Researcher: The target is the transcriptional regulator BolA from Betaproteobacteria: MSDLENTPKPEERVDVIRQRLAVLEPIELEVLNDSHLHAQHAGNRDGANHFTVTMRSAKFDGVSRVQRQRMVYELLEDLMPFPIHALALNLSSSDE

The starting minibinder is: QARWELDIEGKDKDGKPVSKRLTMTLPPGANRQKVNHAGLVVFVDKDGTVDLIPSRYKTGREALNPAKARVKVELKDGKEVVKDFDLPPPQ

Here is the predicted structure of the unmutated complex.
């Protein structure tokens, strides 16, 4: 269990990302694999490394845009730059 | 949808000049995109704000020493934002 090369399989990556983000108790959460839109990029190793996260959470209430982004990046840090090569974020508070 | 490009100029491990281009689209609804490419991390916001820093994972498929980078963002209204970065050479 000391092997840190336990990279999620391509088909599991959306679910892993959802599980990591669950600590933010999202009201709405969508995680999309949009790697197919970027298949020609050199960083697209196995067809599952471009993701878009759309999330609404009360944890973002009163939190600046930069801090919301930082909260997400920190939860996914060990998954970057692989398997998450590109990550697009749309983060909103509960009242937005 | 904002489209953007990253142009990188640098040198390979033998000191030979090389250049690379990456073209990306900010997905619909997204406010910000983070991309790792060619030893750099690029952040692009939908309003055209751009940040660029060296990647802590500096090796990979694209072994070059970036010296300059230009990010060009085409906004929804057709306006264009261009930002240039000078990157110090490695020692």
């Amino acid at each position: 269990m000391s092997d840190l090369e336990n990279t999620p399989k391509p088909e599991e990556r959306v679910d892993v990302i959802r599980q990591r983000l669950a600590v933010l108790e999202p009201i709405e959460l969508e995680v999309l694999n949009d790697s197919h839109l970027h298949a020609q990029h050199a960083g697209n190793r196995d067809g599952a490394n471009h993701f878009t996260v759309t999330m609404r959470s009360a944890k973002f209430d009163g939190v600046s845009r930069v801090q919301r982004q930082r909260m997400v990046y920190e939860l996914l840090e060990d998954l970057m730059p692989f398997p998450i090569h590109a990550l697009a974020l749309n983060l909103s508070s509960s009242d937005e | 949808q904002a489209r953007w490009e990253l142009d990188i100029e640098g040198k390979d491990k033998d000191g030979k000049p090389v250049s690379k281009r990456l073209t990306m689209t900010l997905p619909p609804g997204a406010n910000r995109q983070k991309v790792n490419h060619a030893g750099l991390v690029v952040f692009v916001d939908k309003d055209g704000t751009v940040d660029l820093i060296p990647s802590r994972y500096k090796t990979g498929r694209e072994a070059l020493n970036p010296a300059k980078a230009r990010v060009k963002v085409e906004l929804k209204d057709g306006k264009e934002v261009v930002k240039d970065f000078d990157l110090p050479p490695p020692q």

Modeller: All structures and effects here come from a prediction model and may differ from real binding.

Researcher: Binder T23, on strand 2, hydrogen-bonds through its backbone to target H41, and Q33, on strand 3, rests against target A88. How does T23N/Q33W affect recognition?

Modeller: Predicted recognition suffers, and the model finds no reliable pose. Tryptophan may be too bulky beside target A88, though either swap could be responsible.

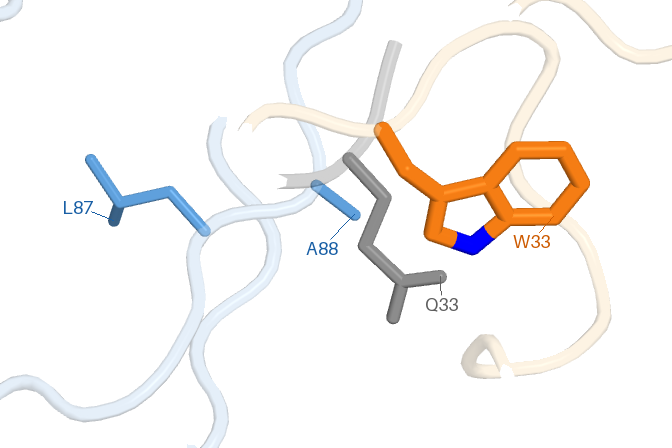
Q33W near target L87 and A88, with the old side chain gray, the new one orange and target residues blue. Only one of the repeated predictions is pictured each time, with dashes for its possible hydrogen bonds; the text counts only contacts that most of the models share.

Researcher: Binder loop residue A30 grazes target A88, L89 and N90. K34, on strand 3, touches target Y73 and M80 and pairs backbones with L87. True or false: A30W/K34Y favors binding.

Modeller: False; it is expected to disfavor binding. No convincing complex forms, perhaps because two large rings crowd the paired strands.

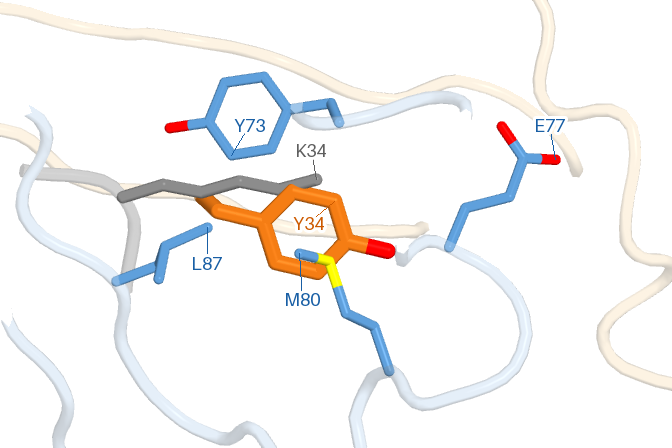
K34Y beside target Y73, E77, M80 and L87.

Researcher: Binder R32, on strand 3, hydrogen-bonds to target Q69 and Y73 and pairs backbones with L89, while Q33 meets target A88. Up, down or flat: binding after R32A/Q33A?

Modeller: Down, by prediction, with the binder's placement uncertain. Lost side-chain contacts may explain it, but this mutant cannot separate the swaps.

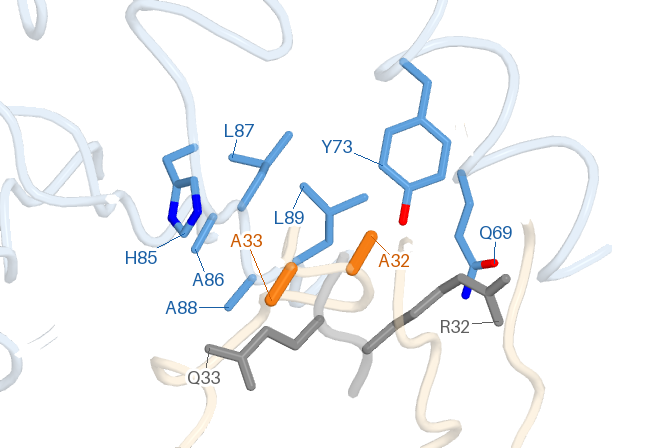
R32A/Q33A laid onto the earlier pose, near target Q69, Y73, A88 and L89.

Researcher: Binder F43, on strand 4, lies against target Y73, while A30 only skims the target's strand. What does A30H/F43M do to recognition?

Modeller: Recognition suffers in the model, which gives no dependable pose. Methionine may give up useful aromatic packing, or histidine may crowd the loop.

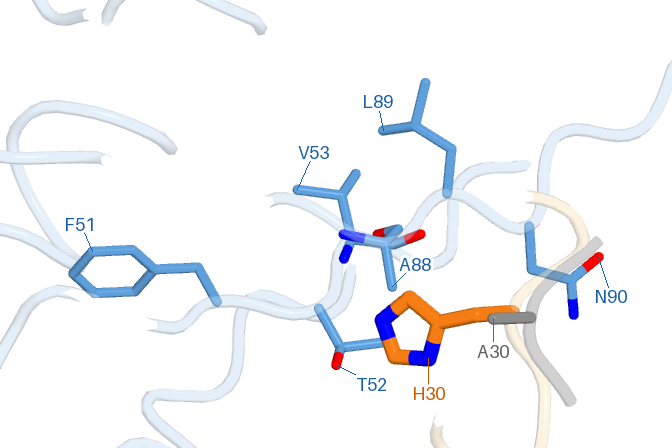
A30H laid onto the earlier pose, near target A88, L89 and N90.

Researcher: R32I removes the binder's side-chain hydrogen bonds to target Q69 and Y73. True or false: it favors binding.

Modeller: False; predicted binding is about the same, so the start remains the current lead. The pose shifts, with isoleucine against target Q69, Y73 and L89 and its backbone paired with L87. Binder A30 replaces N31 in pairing with target L89, and gains plausibly offset losses.

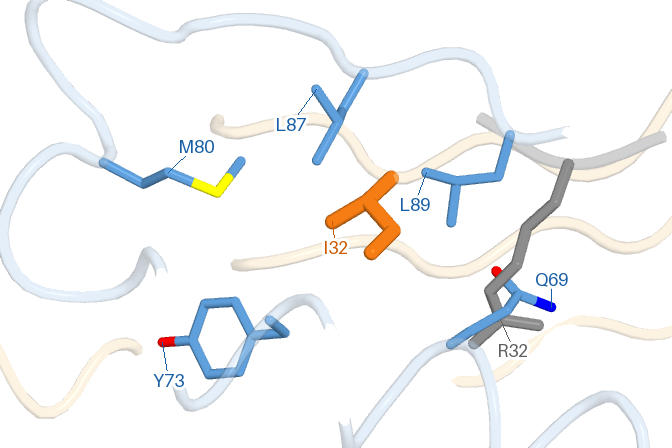
R32I near target Q69, Y73, L87 and L89, with the old binder laid onto the new pose.

Researcher: Binder M24, on strand 2, nestles among target H38, H41 and H50. Up, down or flat after M24Q?

Modeller: Down, the model says, with no settled pose. A polar amide probably packs against those rings less well than methionine.

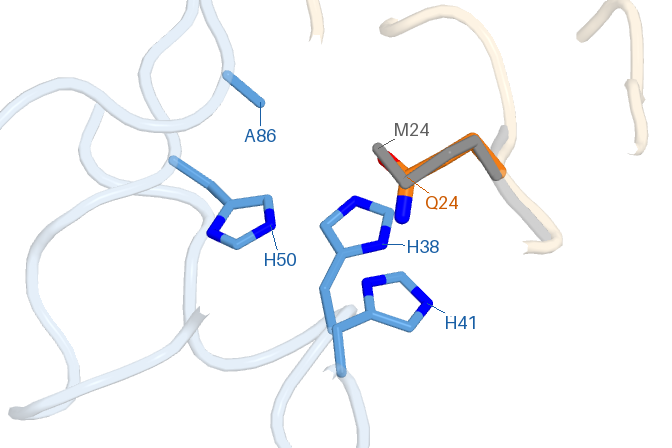
M24Q laid onto the earlier pose, among target H38, H41 and H50.

Researcher: I wonder how recognition responds to R32A alone, trimming the arginine that reaches target Q69 and Y73.

Modeller: Predicted recognition improves, making this the current lead. Alanine still touches target Q69 and pairs with L89. Binder K34 gains a backbone hydrogen bond to target Y73, although binder L22 and Y57 lose contact with target H41 and M80, respectively. A small side chain may let the strands settle together. This also points to Q33A as the likely liability in R32A/Q33A.

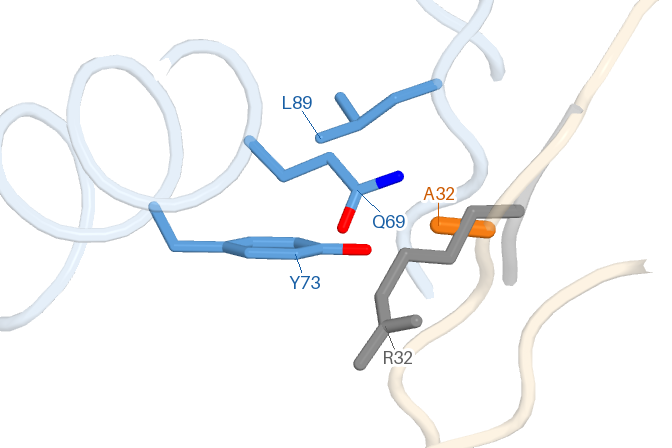
R32A beside target Q69, Y73 and L89.

Researcher: Binder N31, on strand 3, pairs backbones with target L89, and loop residue T59 has no steady target contact. True or false: adding N31D/T59P favors binding.

Modeller: True, as predicted by the model, and both swaps join the current lead. D31 keeps the pairing and touches target R65, whose positive charge may suit it. P59 makes no steady contact but could stiffen its loop. Either might supply the gain.

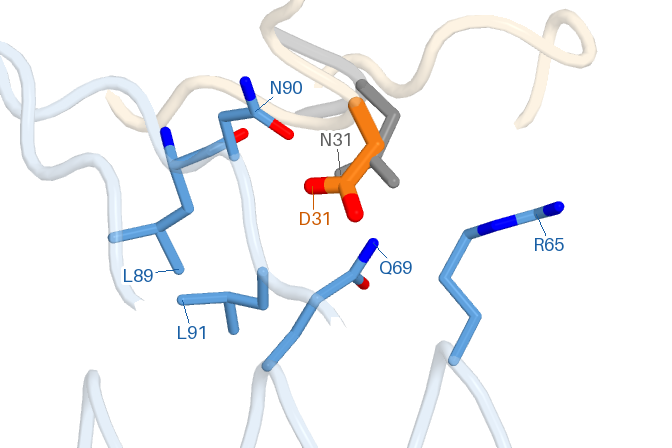
N31D beside target R65, L89 and N90.

Researcher: Binder M24 now leans on target H50. Up, down or flat after M24F?

Modeller: Sharply down in the prediction, without a credible pose. A rigid ring may not fit where flexible methionine does.

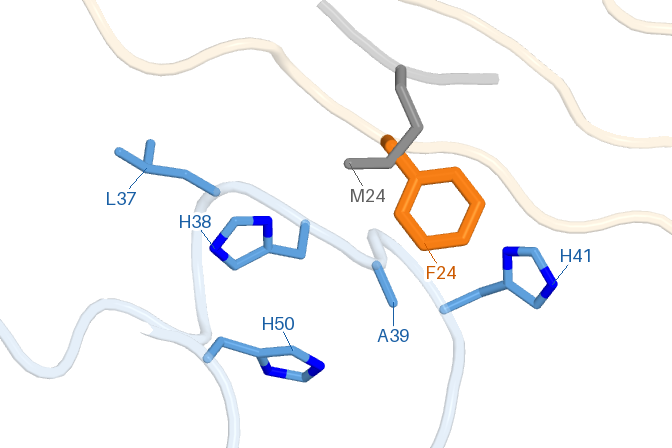
M24F among target H38, H41 and H50.

Researcher: M24S/P27A changes that methionine and the binder's loop proline, which rests on target A88. How does recognition fare?

Modeller: It is expected to suffer greatly, and the binder cannot be placed reliably. Serine may offer too little nonpolar surface, while losing proline could loosen the loop.

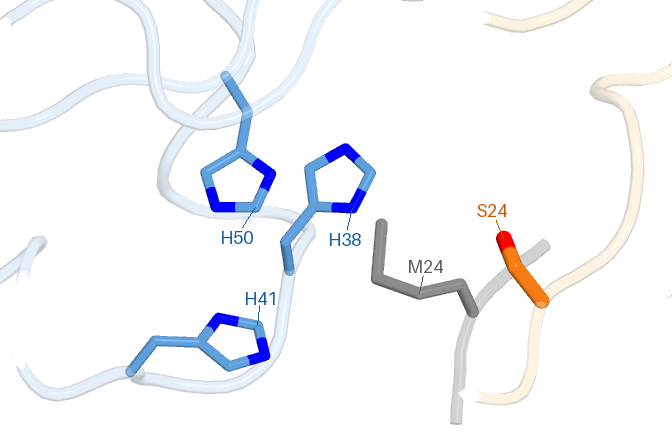
M24S near target H38, H41 and H50.

Researcher: On binder strand 3, Q33 touches target A88 and V35 touches target A86. True or false: Q33W/V35L favors binding.

Modeller: False; it strongly disfavors modelled binding, leaving no trustworthy pose. Both mutants carrying W33 fare poorly, which suggests crowding, but neither isolates it.

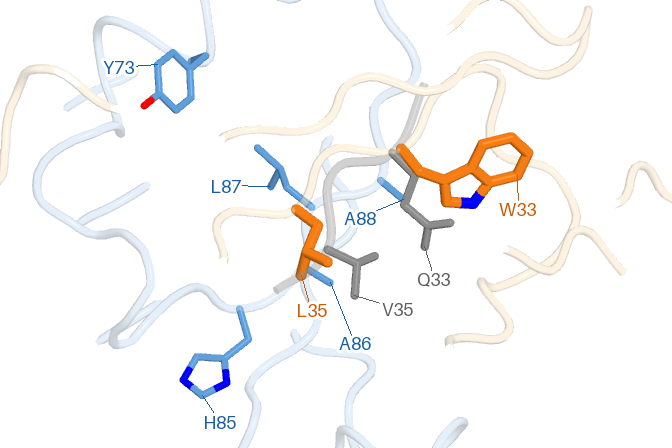
Q33W/V35L along target H85, A86, L87 and A88.

Researcher: Binder A32 contacts target Q69 and pairs with L89. Up, down or flat after A32G?

Modeller: Down, as computed. Glycine keeps the backbone pairing but loses target Q69. Alanine's methyl group probably provides useful packing and a less floppy strand.

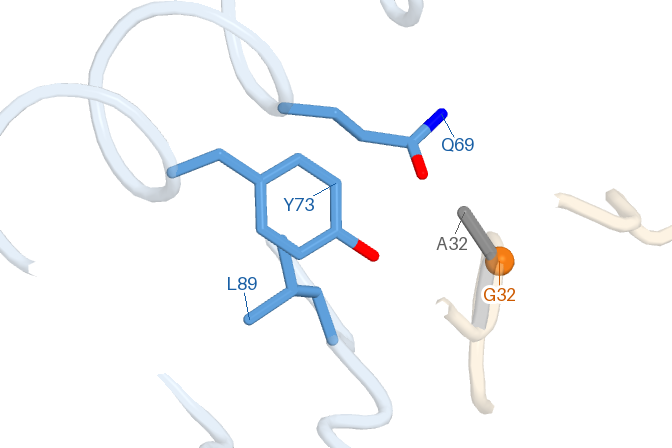
A32G beside target Q69, Y73 and L89.

Researcher: Binder D31 touches target R65 and pairs with L89, and F43 meets target Y73. What is the effect of D31R/F43W on recognition?

Modeller: Predicted recognition suffers badly, with no clear bound arrangement. Arginine may repel target R65, and tryptophan may overfill the space against the helix.

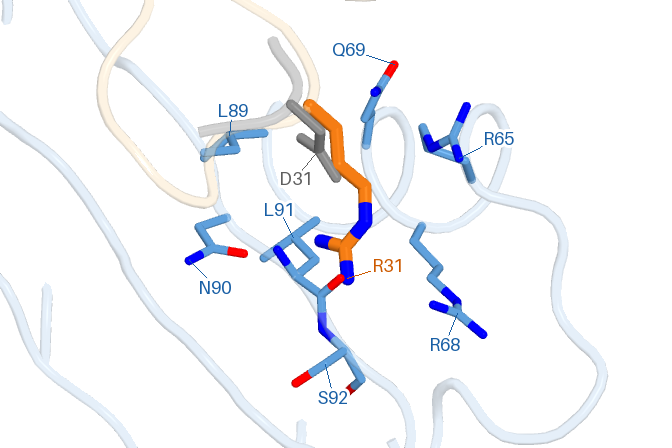
D31R laid onto the earlier pose, near target R65, R68 and L89.

Researcher: In the current lead, L22 on strand 2 again touches target H41, and loop residue D47 forms a salt bridge with target R65. True or false: L22V/D47E favors binding.

Modeller: False; computed binding is essentially unaffected, so neither swap is kept. V22 has no steady contact and binder D31 leaves target R65, but E47 preserves the salt bridge. The lost contacts seem dispensable.

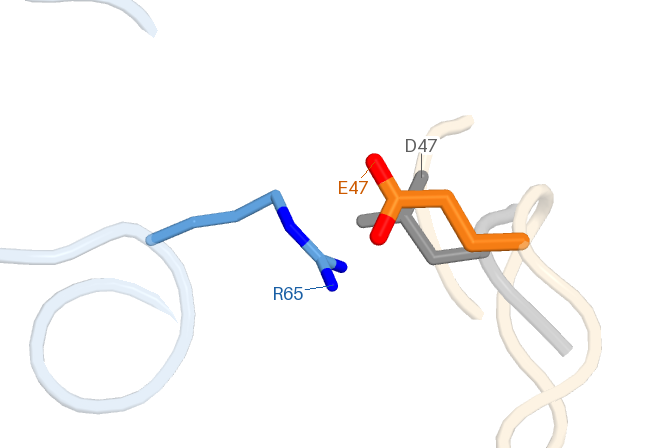
D47E beside target R65.

Researcher: Binder K34 contacts target Y73 and M80 and pairs with L87, while D47 bridges to target R65. Up, down or flat after K34V/D47E?

Modeller: Far up in the prediction, and this becomes the current lead. V34 keeps the pairing and packs against target L89, and E47 keeps the bridge. Binder N36 gains a hydrogen bond and packing with target M80, and D31 takes over from binder G29 in bonding to target N90. Binder D31 and Q33 lose their contacts with target R65 and A88, respectively. Valine is nonpolar and suits strands, making it the likelier cause given the flat result of L22V/D47E, though it is never tested alone.

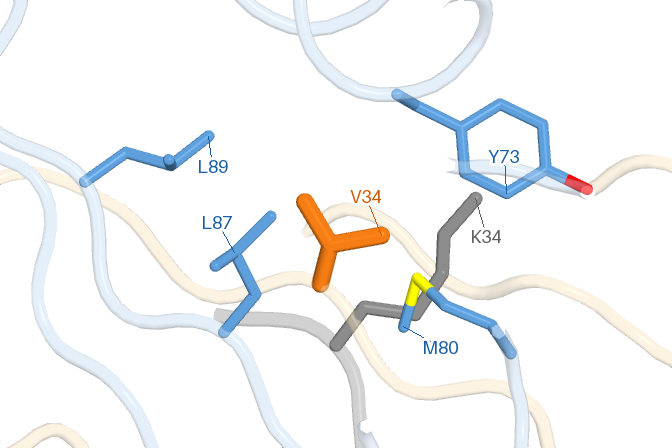
K34V among target Y73, M80, L87 and L89.

Researcher: Binder A30 only brushes target A88, L89 and N90. Does A30V change recognition?

Modeller: Predicted recognition looks essentially the same, so the current lead stands. Valine meets target A88 and binder G29 regains its bond to target N90. These contacts don't explain the lack of gain.

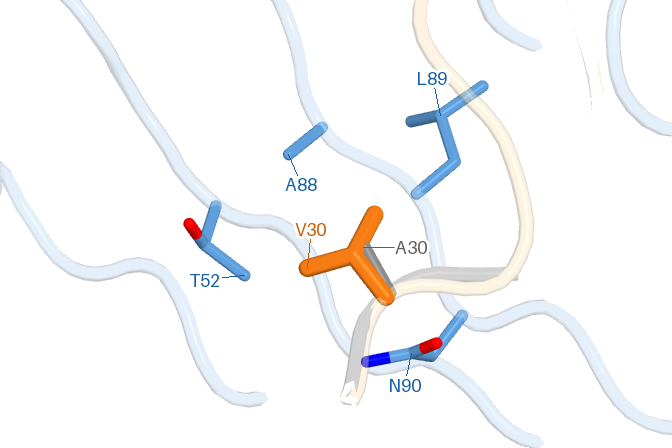
A30V near target T52, A88, L89 and N90.

Researcher: Binder D31 bonds through its backbone to target L89 and N90, and V35 sits on target A86. True or false: D31Q/V35W favors binding.

Modeller: False; it is predicted to disfavor binding. Q31 keeps those bonds and adds one to the backbone of target L91, while W35 touches target H85 and A86. The added contacts don't account for the drop; lost charge near target R65 or tryptophan's bulk might.

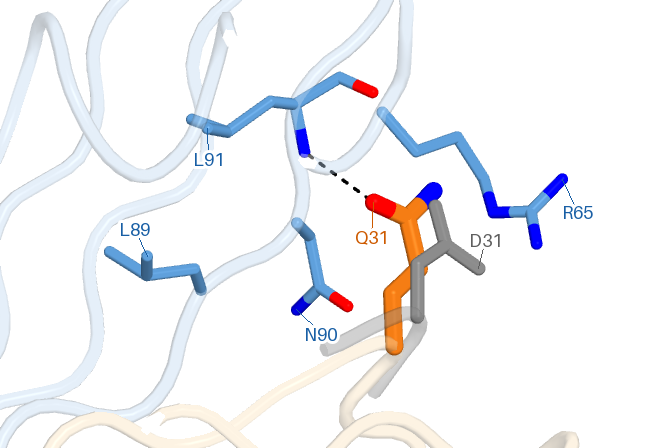
D31Q beside target R65, L89, N90 and L91.

Researcher: Which design comes out best overall?

Modeller: The one carrying N31D/R32A/K34V/D47E/T59P, predicted to bind far better than the start, with a confidently modelled interface: QARWELDIEGKDKDGKPVSKRLTMTLPPGADAQVVNHAGLVVFVDKEGTVDLIPSRYKPGREALNPAKARVKVELKDGKEVVKDFDLPPPQ

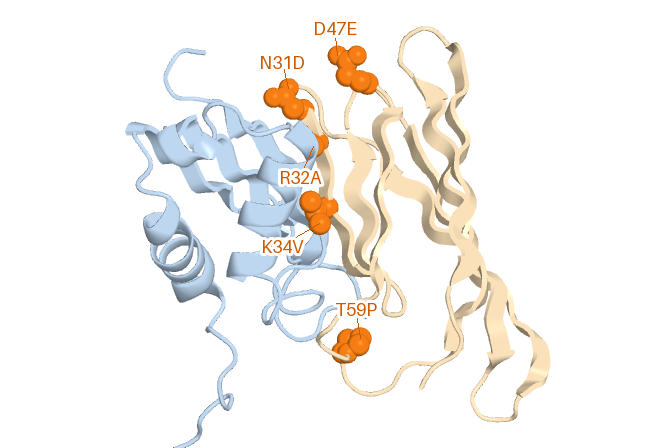
The whole final complex, with the target pale blue, the binder pale orange and side chains that differ from the start as orange spheres.

Researcher: What does this target want from a binder?

Modeller: The predictions favor a binder strand that pairs backbones with target L87 and L89 and carries compact side chains: alanine at 32 and valines at 34 and 35. Beside it, binder V41 and F43 offer nonpolar packing against target Y73, N36 bonds to the backbone of target M80, and P27 and P59 rest on target A88 and P81.

They also favor complementary charges, with binder E47, D51 and R56 bridging to target R65, R70 and E77, respectively, and possibly an acid at binder position 31.

On the binder, they argue for keeping M24, even though it makes no steady contact in the final complex, and against glycine at 32 or alanine at 33. Less certainly, because those swaps come in pairs, they disfavor arginine at 31 and large aromatic rings at 30 and along the pairing strand.